# Minibinder replacements against a halobacterial HTH DNA binding domain-containing protein

Target, an HTH DNA binding domain-containing protein from Halobacteria: MSVVGDFTVSAPTFGLAESLEAAPSLTVELDRLVAHSRKWIMPFLWVSGPESKFDQFDAAVASDPSVQRFDVTDRFPDSRLYKMTWNLEVARTVDTVLDHEGVILEATGQGEKWQLKVRFADRERLAEFHSHFRTNGDVVLEQLFSPTEPHGGAFNLTTKQRDALVAAYEGGYYEAPREATATELADDFGLSQQAFSERLHRGTSKLIENTLLTG

Starting minibinder: SAKRMEAILKEFFIKNMEAARAYKFKGVSKEQYKENLRRIFEEYSKLEPSLTEEKAGEVTYAVEILFNN

This is the structural model for those sequences.
Amino acid sequence: MSVVGDFTVSAPTFGLAESLEAAPSLTVELDRLVAHSRKWIMPFLWVSGPESKFDQFDAAVASDPSVQRFDVTDRFPDSRLYKMTWNLEVARTVDTVLDHEGVILEATGQGEKWQLKVRFADRERLAEFHSHFRTNGDVVLEQLFSPTEPHGGAFNLTTKQRDALVAAYEGGYYEAPREATATELADDFGLSQQAFSERLHRGTSKLIENTLLTG
Amino acid sequence: SAKRMEAILKEFFIKNMEAARAYKFKGVSKEQYKENLRRIFEEYSKLEPSLTEEKAGEVTYAVEILFNN
């Protein structure tokens, strides 16, 4: 039975430590991992926050030792989608996750820390992963979950995407006329309206892909 | 086109969410909920012939598992 761990990870062992330090008001959220090798991964990352801070962030990313390359693929007033290539020799936590056949389901970075949700095939692999970091406190296991349904992480939704969709559903966002706006719902999530709407769009696309477009 | 198809399918998903929410929160009976789902399928299958009963059933299952469990 697979297990999911919630971890708090120090940024120097994960990635973007200098970039997050340079712009502590920005939040970085993993959208997906597109490719990896023994030495690299290629994350797509949503970066959200005050528009005035993105220039500082970009300058820091350009010199960040964890980042080999980056491109901004989508731009909005308070969020941007980055495609990066990270060096796994610097991103030790990510490298160790992959060594134990873990799958990063979610990653959110701000300031000095990353919040991760990682799936392992069993408790043994999770324990082996965690043991690499236990003595230095760089990786703290906050919570452990087991799937209660056949598809733990149903329809390939992240926890944040699922929670946003549930809130929109229950709040009446999808009703005509609407019973809640994206602005109202976004406030509960600490997001701009635009960032919240994009999270809903990504979640809806995953639902459509995994129900109506399988074939 | 693929963009037109995706827009129609997205709206179909939204209509299923509306019907399920009415059943869960607005006192709609189970019988009326099932009838609403049937009407939504009939409407949208005319707009997008690739929408089969099997695919519609997957949407109903997804909505119930995620939102109405």

Every structure here was predicted, and every binding outcome was inferred from those predictions rather than measured.

## Helices 1 and 3 of the binder

Once L9M + K10L was in the sequence, predicted affinity was far lower than that of the starting design, which stayed the current lead. On binder helix 1, L9 had rested against target L212, and K10 against target T204 and I208. The mutant could not be placed reliably on the target. Leucine may have lacked the reach of lysine's long chain, or flexible methionine may have fitted poorly, but the pair left the cause open.

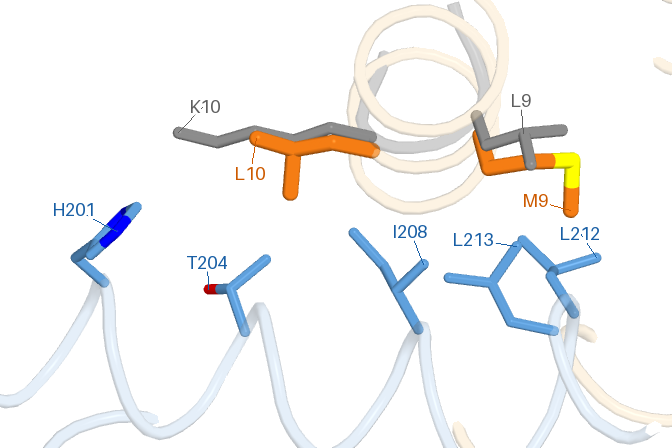
L9M + K10L laid onto the earlier pose, with old side chains in gray, new ones in orange, and target H201, T204, I208, L212 and L213 in blue. The close-ups each come from a single predicted structure, whose polar contacts are dashed; a bond that most other predictions lack is treated as absent in the text.

The next mutant was L51V + F67L. Relative to the current lead, its computed affinity was sharply lowered. Binder L51, in a loop, had only grazed target L212, whereas F67 on helix 3 had nestled against target L165, V166 and Y169. No dependable complex emerged. Its fuller contact made F67 the likelier source of the loss, though this mutant alone could not establish that.

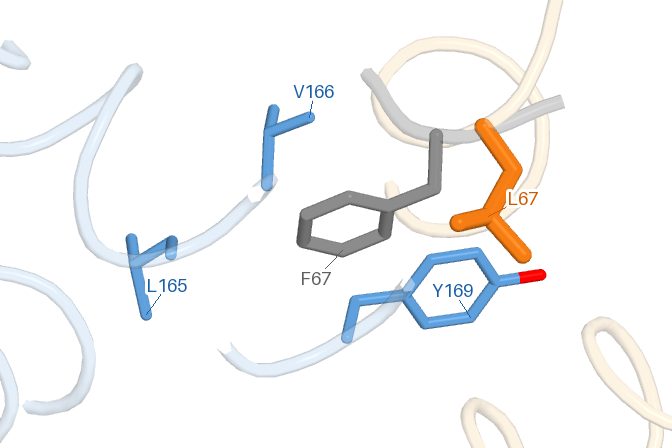
F67L laid onto the earlier pose, beside target L165, V166 and Y169.

The R21V mutant was predicted to bind far less avidly than the current lead. R21, on binder helix 1, had hydrogen-bonded to the backbone of target Y169 and E170, leaned on Y169 and E175, and formed salt bridges with E175 and E179. Its own backbone had also bonded to target Y169. With valine, the binding mode became uncertain, probably because a short, nonpolar side chain could supply neither charge nor hydrogen bonds to this acidic patch.

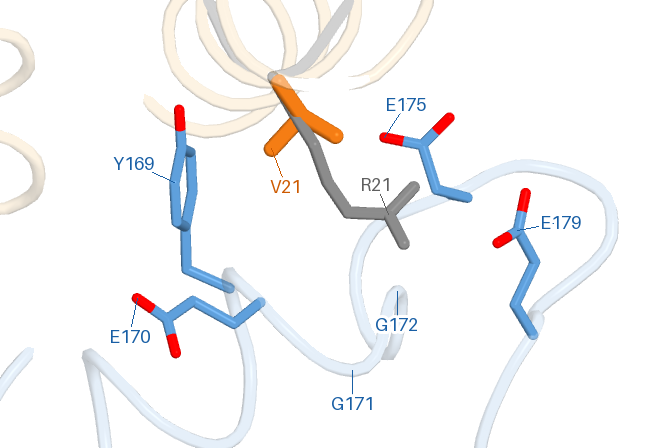
R21V laid onto the earlier pose, near target Y169, E170, E175 and E179.

Within the binder, K24E + F67Y greatly decreased modelled affinity. K24 on helix 1 had brushed target E170, and F67 had covered target L165, V166 and Y169; the mutant's contacts could not be trusted. Glutamate may have repelled target E170, or the tyrosine hydroxyl may have been costly to bury. Neither effect was isolated.

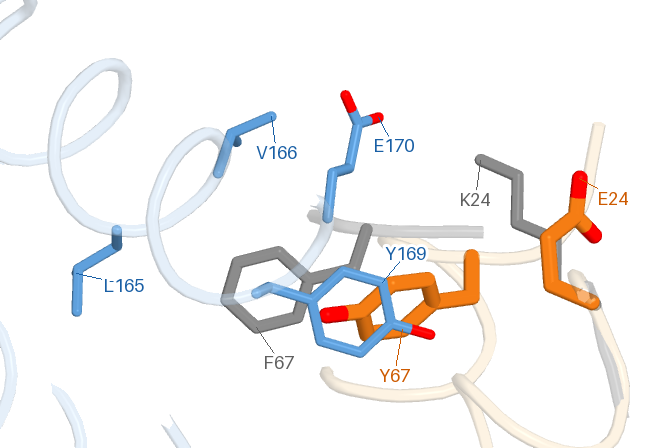
K24E + F67Y laid onto the earlier pose, with target L165, V166, Y169 and E170.

F67L alone was computed to be strongly unfavorable for binding. The phenylalanine's contacts with target L165, V166 and Y169 gave way to an unresolved arrangement, so this replacement was damaging even without L51V. Leucine is also hydrophobic, which suggested that the site needed the size and flat face of the ring.

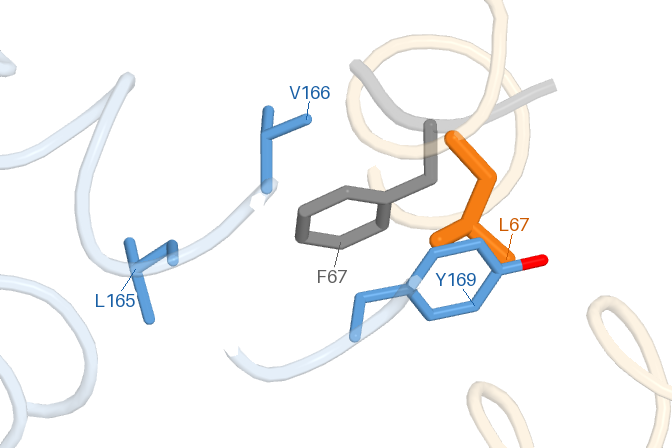
F67L as a single replacement, laid onto the earlier pose by target L165, V166 and Y169.

When L9W was introduced, predicted binding weakened severely. Binder L9 had touched target L212, but the tryptophan mutant found no convincing position on the target. The fused rings of tryptophan may have been too broad for the space.

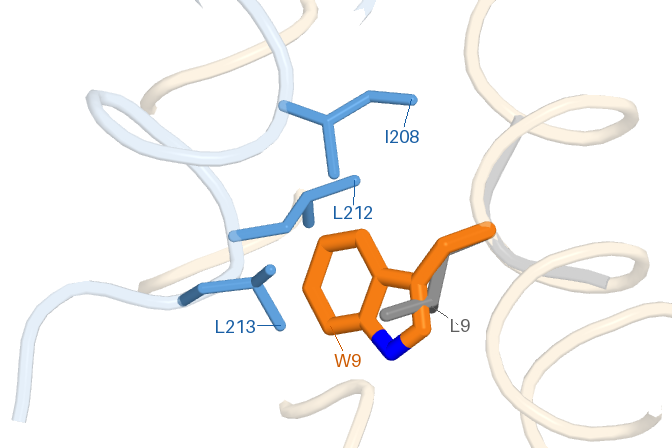
L9W laid onto the earlier pose, facing target I208, L212 and L213.

With F13Y + E18D in the sequence, expected affinity was much lower. On binder helix 1, F13 had lain against target L207 and E18 against target E175. The new complex was too uncertain to read. A hydroxyl beside a leucine could have been unwelcome, as could a shortened acidic side chain beside a glutamate, and the two could not be told apart.

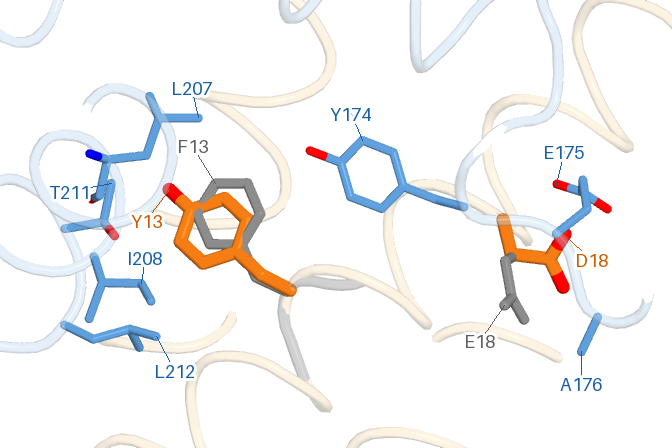
F13Y + E18D laid onto the earlier pose, with target residues including Y174, E175, L207 and T211.

E6K came next, and it lowered predicted affinity relative to the current lead. E6, early in binder helix 1, had made no consistent contact with the target, and the lysine mutant had no reliable placement. The contacts did not explain the cost of this charge reversal.

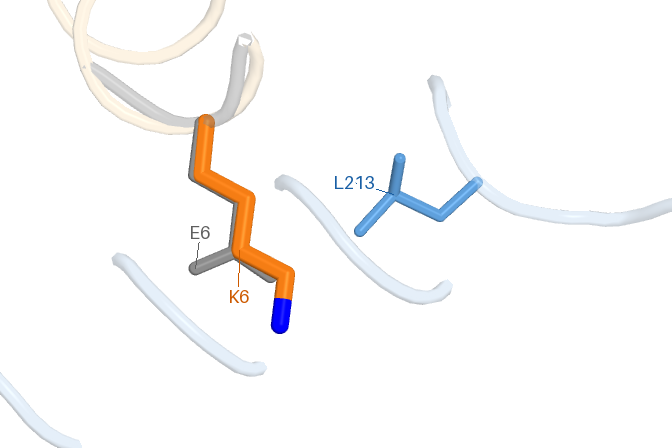
E6K laid onto the earlier pose, with target L213.

## Around target Y169 and Y174

The M17Y mutant was expected to bind much less avidly than the current lead. M17, on binder helix 1, had fitted against target Y169 and Y174, and no trustworthy pose remained after the replacement. Methionine can bend to follow aromatic surfaces, so a wider, stiffer tyrosine may have crowded them.

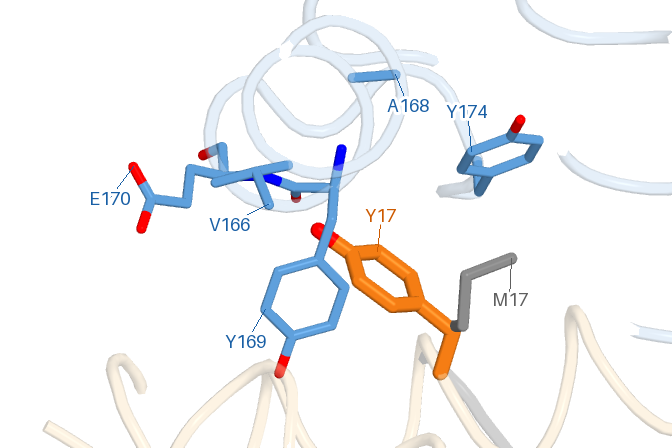
M17Y laid onto the earlier pose, among target V166, A168, Y169, E170 and Y174.

In the binder's C-terminal loop, N68Y decreased computed affinity by a wide margin. N68 had hydrogen-bonded to target Y169, while the mutant's interface was undetermined. Tyrosine can also form hydrogen bonds, but its hydroxyl lies much farther from the backbone and probably could not stand in for the compact amide.

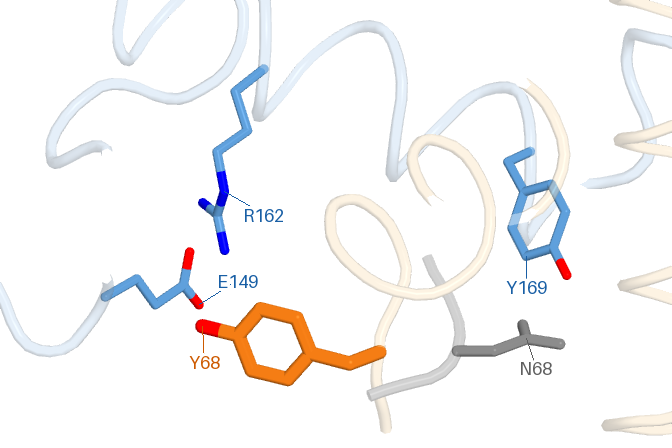
N68Y laid onto the earlier pose, with target E149, R162 and Y169.

E18Y was modelled as highly unfavorable for binding. Binder E18 had lain alongside target E175, and the tyrosine version yielded no credible complex. Removing a negative charge beside this acidic loop was evidently not enough, perhaps because the ring was too bulky.

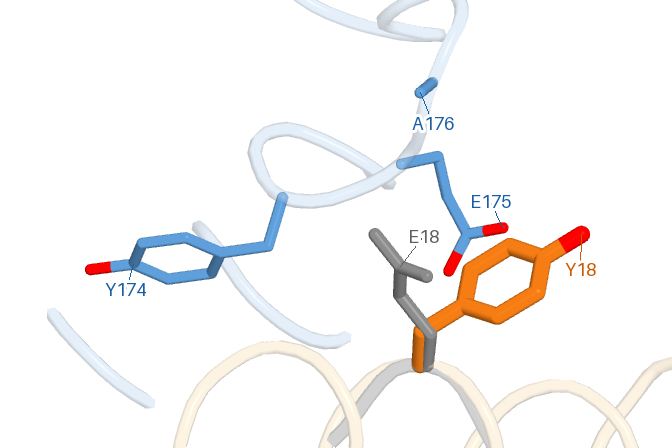
E18Y laid onto the earlier pose, next to target Y174, E175 and A176.

When A20I was introduced, predicted binding became far weaker. A20, on binder helix 1, had only skimmed target Y169, and the isoleucine mutant could not be positioned with confidence. That light contact may have concealed a tight space with no room for a branched side chain. The starting design remained the current lead.

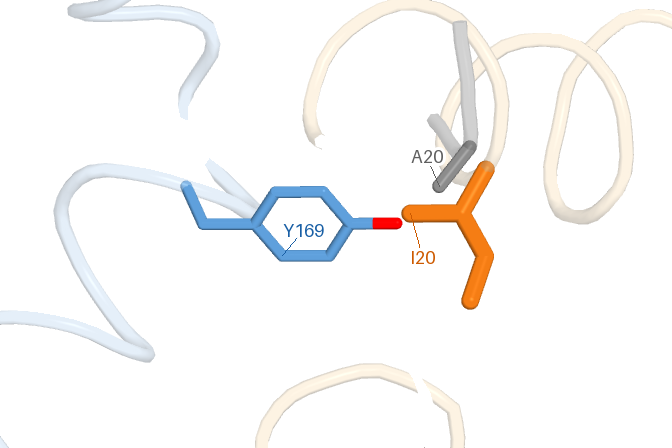
A20I beside target Y169.

## Along target S205 to L213

Once F13V was in the sequence, predicted affinity was essentially unchanged, and the replacement was not carried forward. Binder F13 had pressed against target L207, whereas valine made only glancing contact with L207, I208 and L212. Elsewhere, binder A20 settled against target Y169. Either that gain offset the lost packing, or the ring had contributed little.

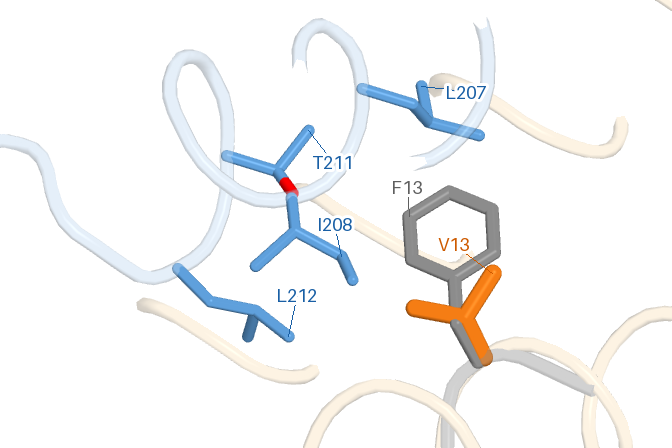
F13V with target L207, I208, T211 and L212.

The following mutant was L9Y + E58N. Relative to the current lead, its computed affinity was raised, and both replacements were kept. Where binder L9 had met target L212, Y9 spread across I208, L212 and L213. On binder helix 3, N58 retained the contact that E58 had made with target T211 and added a hydrogen bond to its backbone. Tyrosine's single ring may have covered the hydrophobic patch without the crowding suspected for tryptophan, but either replacement, or both, could have produced the gain.

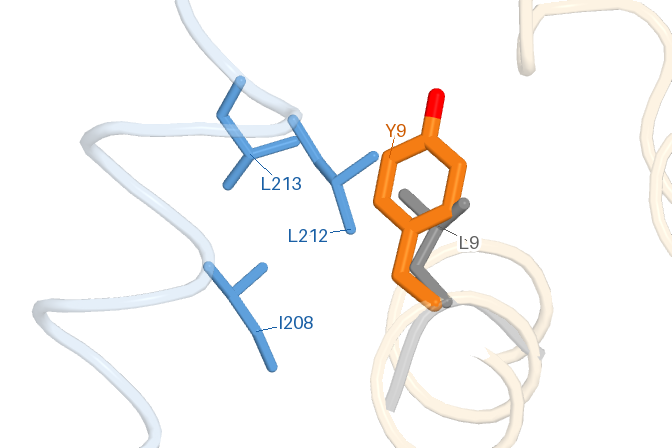
L9Y with target I208, L212 and L213, the old binder laid onto the new pose.

The E6Y mutant, built on L9Y + E58N, was predicted to bind more avidly and became the current lead. Binder E6 had lacked a steady partner, while Y6 hydrogen-bonded to target S205 and lay against I208. Tyrosine apparently suited this meeting of polar and nonpolar surface by offering both a hydroxyl and a ring, a combination that glutamate and lysine lack.

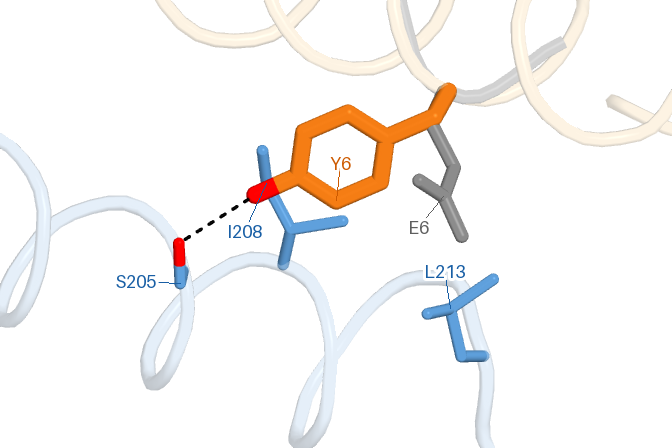
E6Y with target S205, I208 and L213, the old binder laid onto the new pose.

## The target loop from Y174 to A176

Within this binder, E18Q increased modelled affinity and was retained. In the current lead, E18 had made only faint contact with target Y174, E175 and A176. Q18 formed a hydrogen bond to the backbone of Y174, although binder R21 lost its salt bridge to target E175. Glutamine keeps glutamate's length, drops its charge and can donate a hydrogen bond. That combination probably suited the acidic loop in a way that bulky tyrosine did not, and the shorter, charged aspartate would not have offered it either.

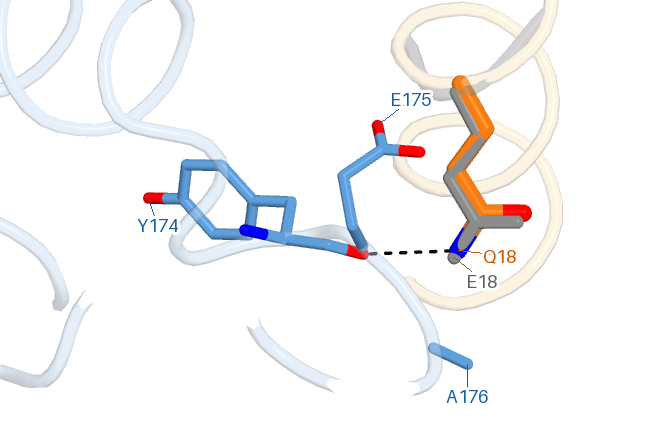
E18Q beside target Y174, E175 and A176.

## The whole interface

The best design overall carried E6Y + L9Y + E18Q + E58N. It ranked far above the start in predicted binding, and its interface was modelled with confidence.

Final sequence: SAKRMYAIYKEFFIKNMQAARAYKFKGVSKEQYKENLRRIFEEYSKLEPSLTEEKAGNVTYAVEILFNN

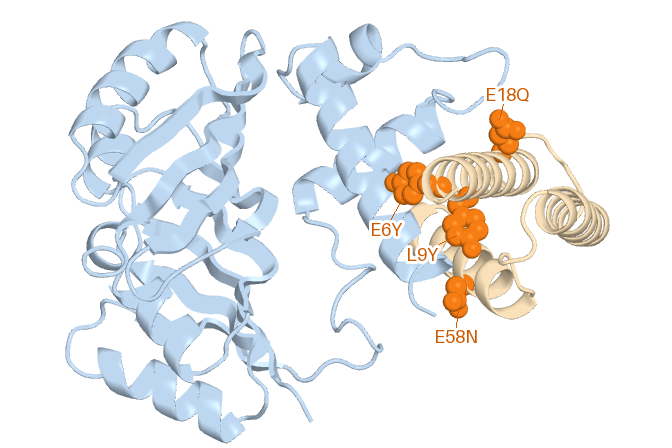
The final complex, with the target in pale blue, the binder in pale orange, and side chains that differ from the start as orange spheres.

Along target S205 to L213, the predictions favored broad hydrophobic cover supported by hydrogen bonds. Tyrosine at binder position 6 supplied both, and Y9 with N58 was favored as a pair. Lysine at 6, tryptophan at 9 and L9M + K10L were disfavored. Position 13 accepted phenylalanine or the smaller valine, while F13Y + E18D fared badly. Binder Y61, A62 and L66 covered target F155 but were never varied.

Around target Y169, the predictions favored closely matched shapes: phenylalanine at binder position 67, flexible methionine at 17, small alanine at 20 and a short amide at 68. Toward the target's acidic loop, they favored arginine at binder position 21, for backbone hydrogen bonds and a salt bridge, and neutral glutamine at 18. The changes to avoid, on this evidence, were shrinking binder F67 or R21 and putting bulkier side chains at 17, 18, 20 or 68.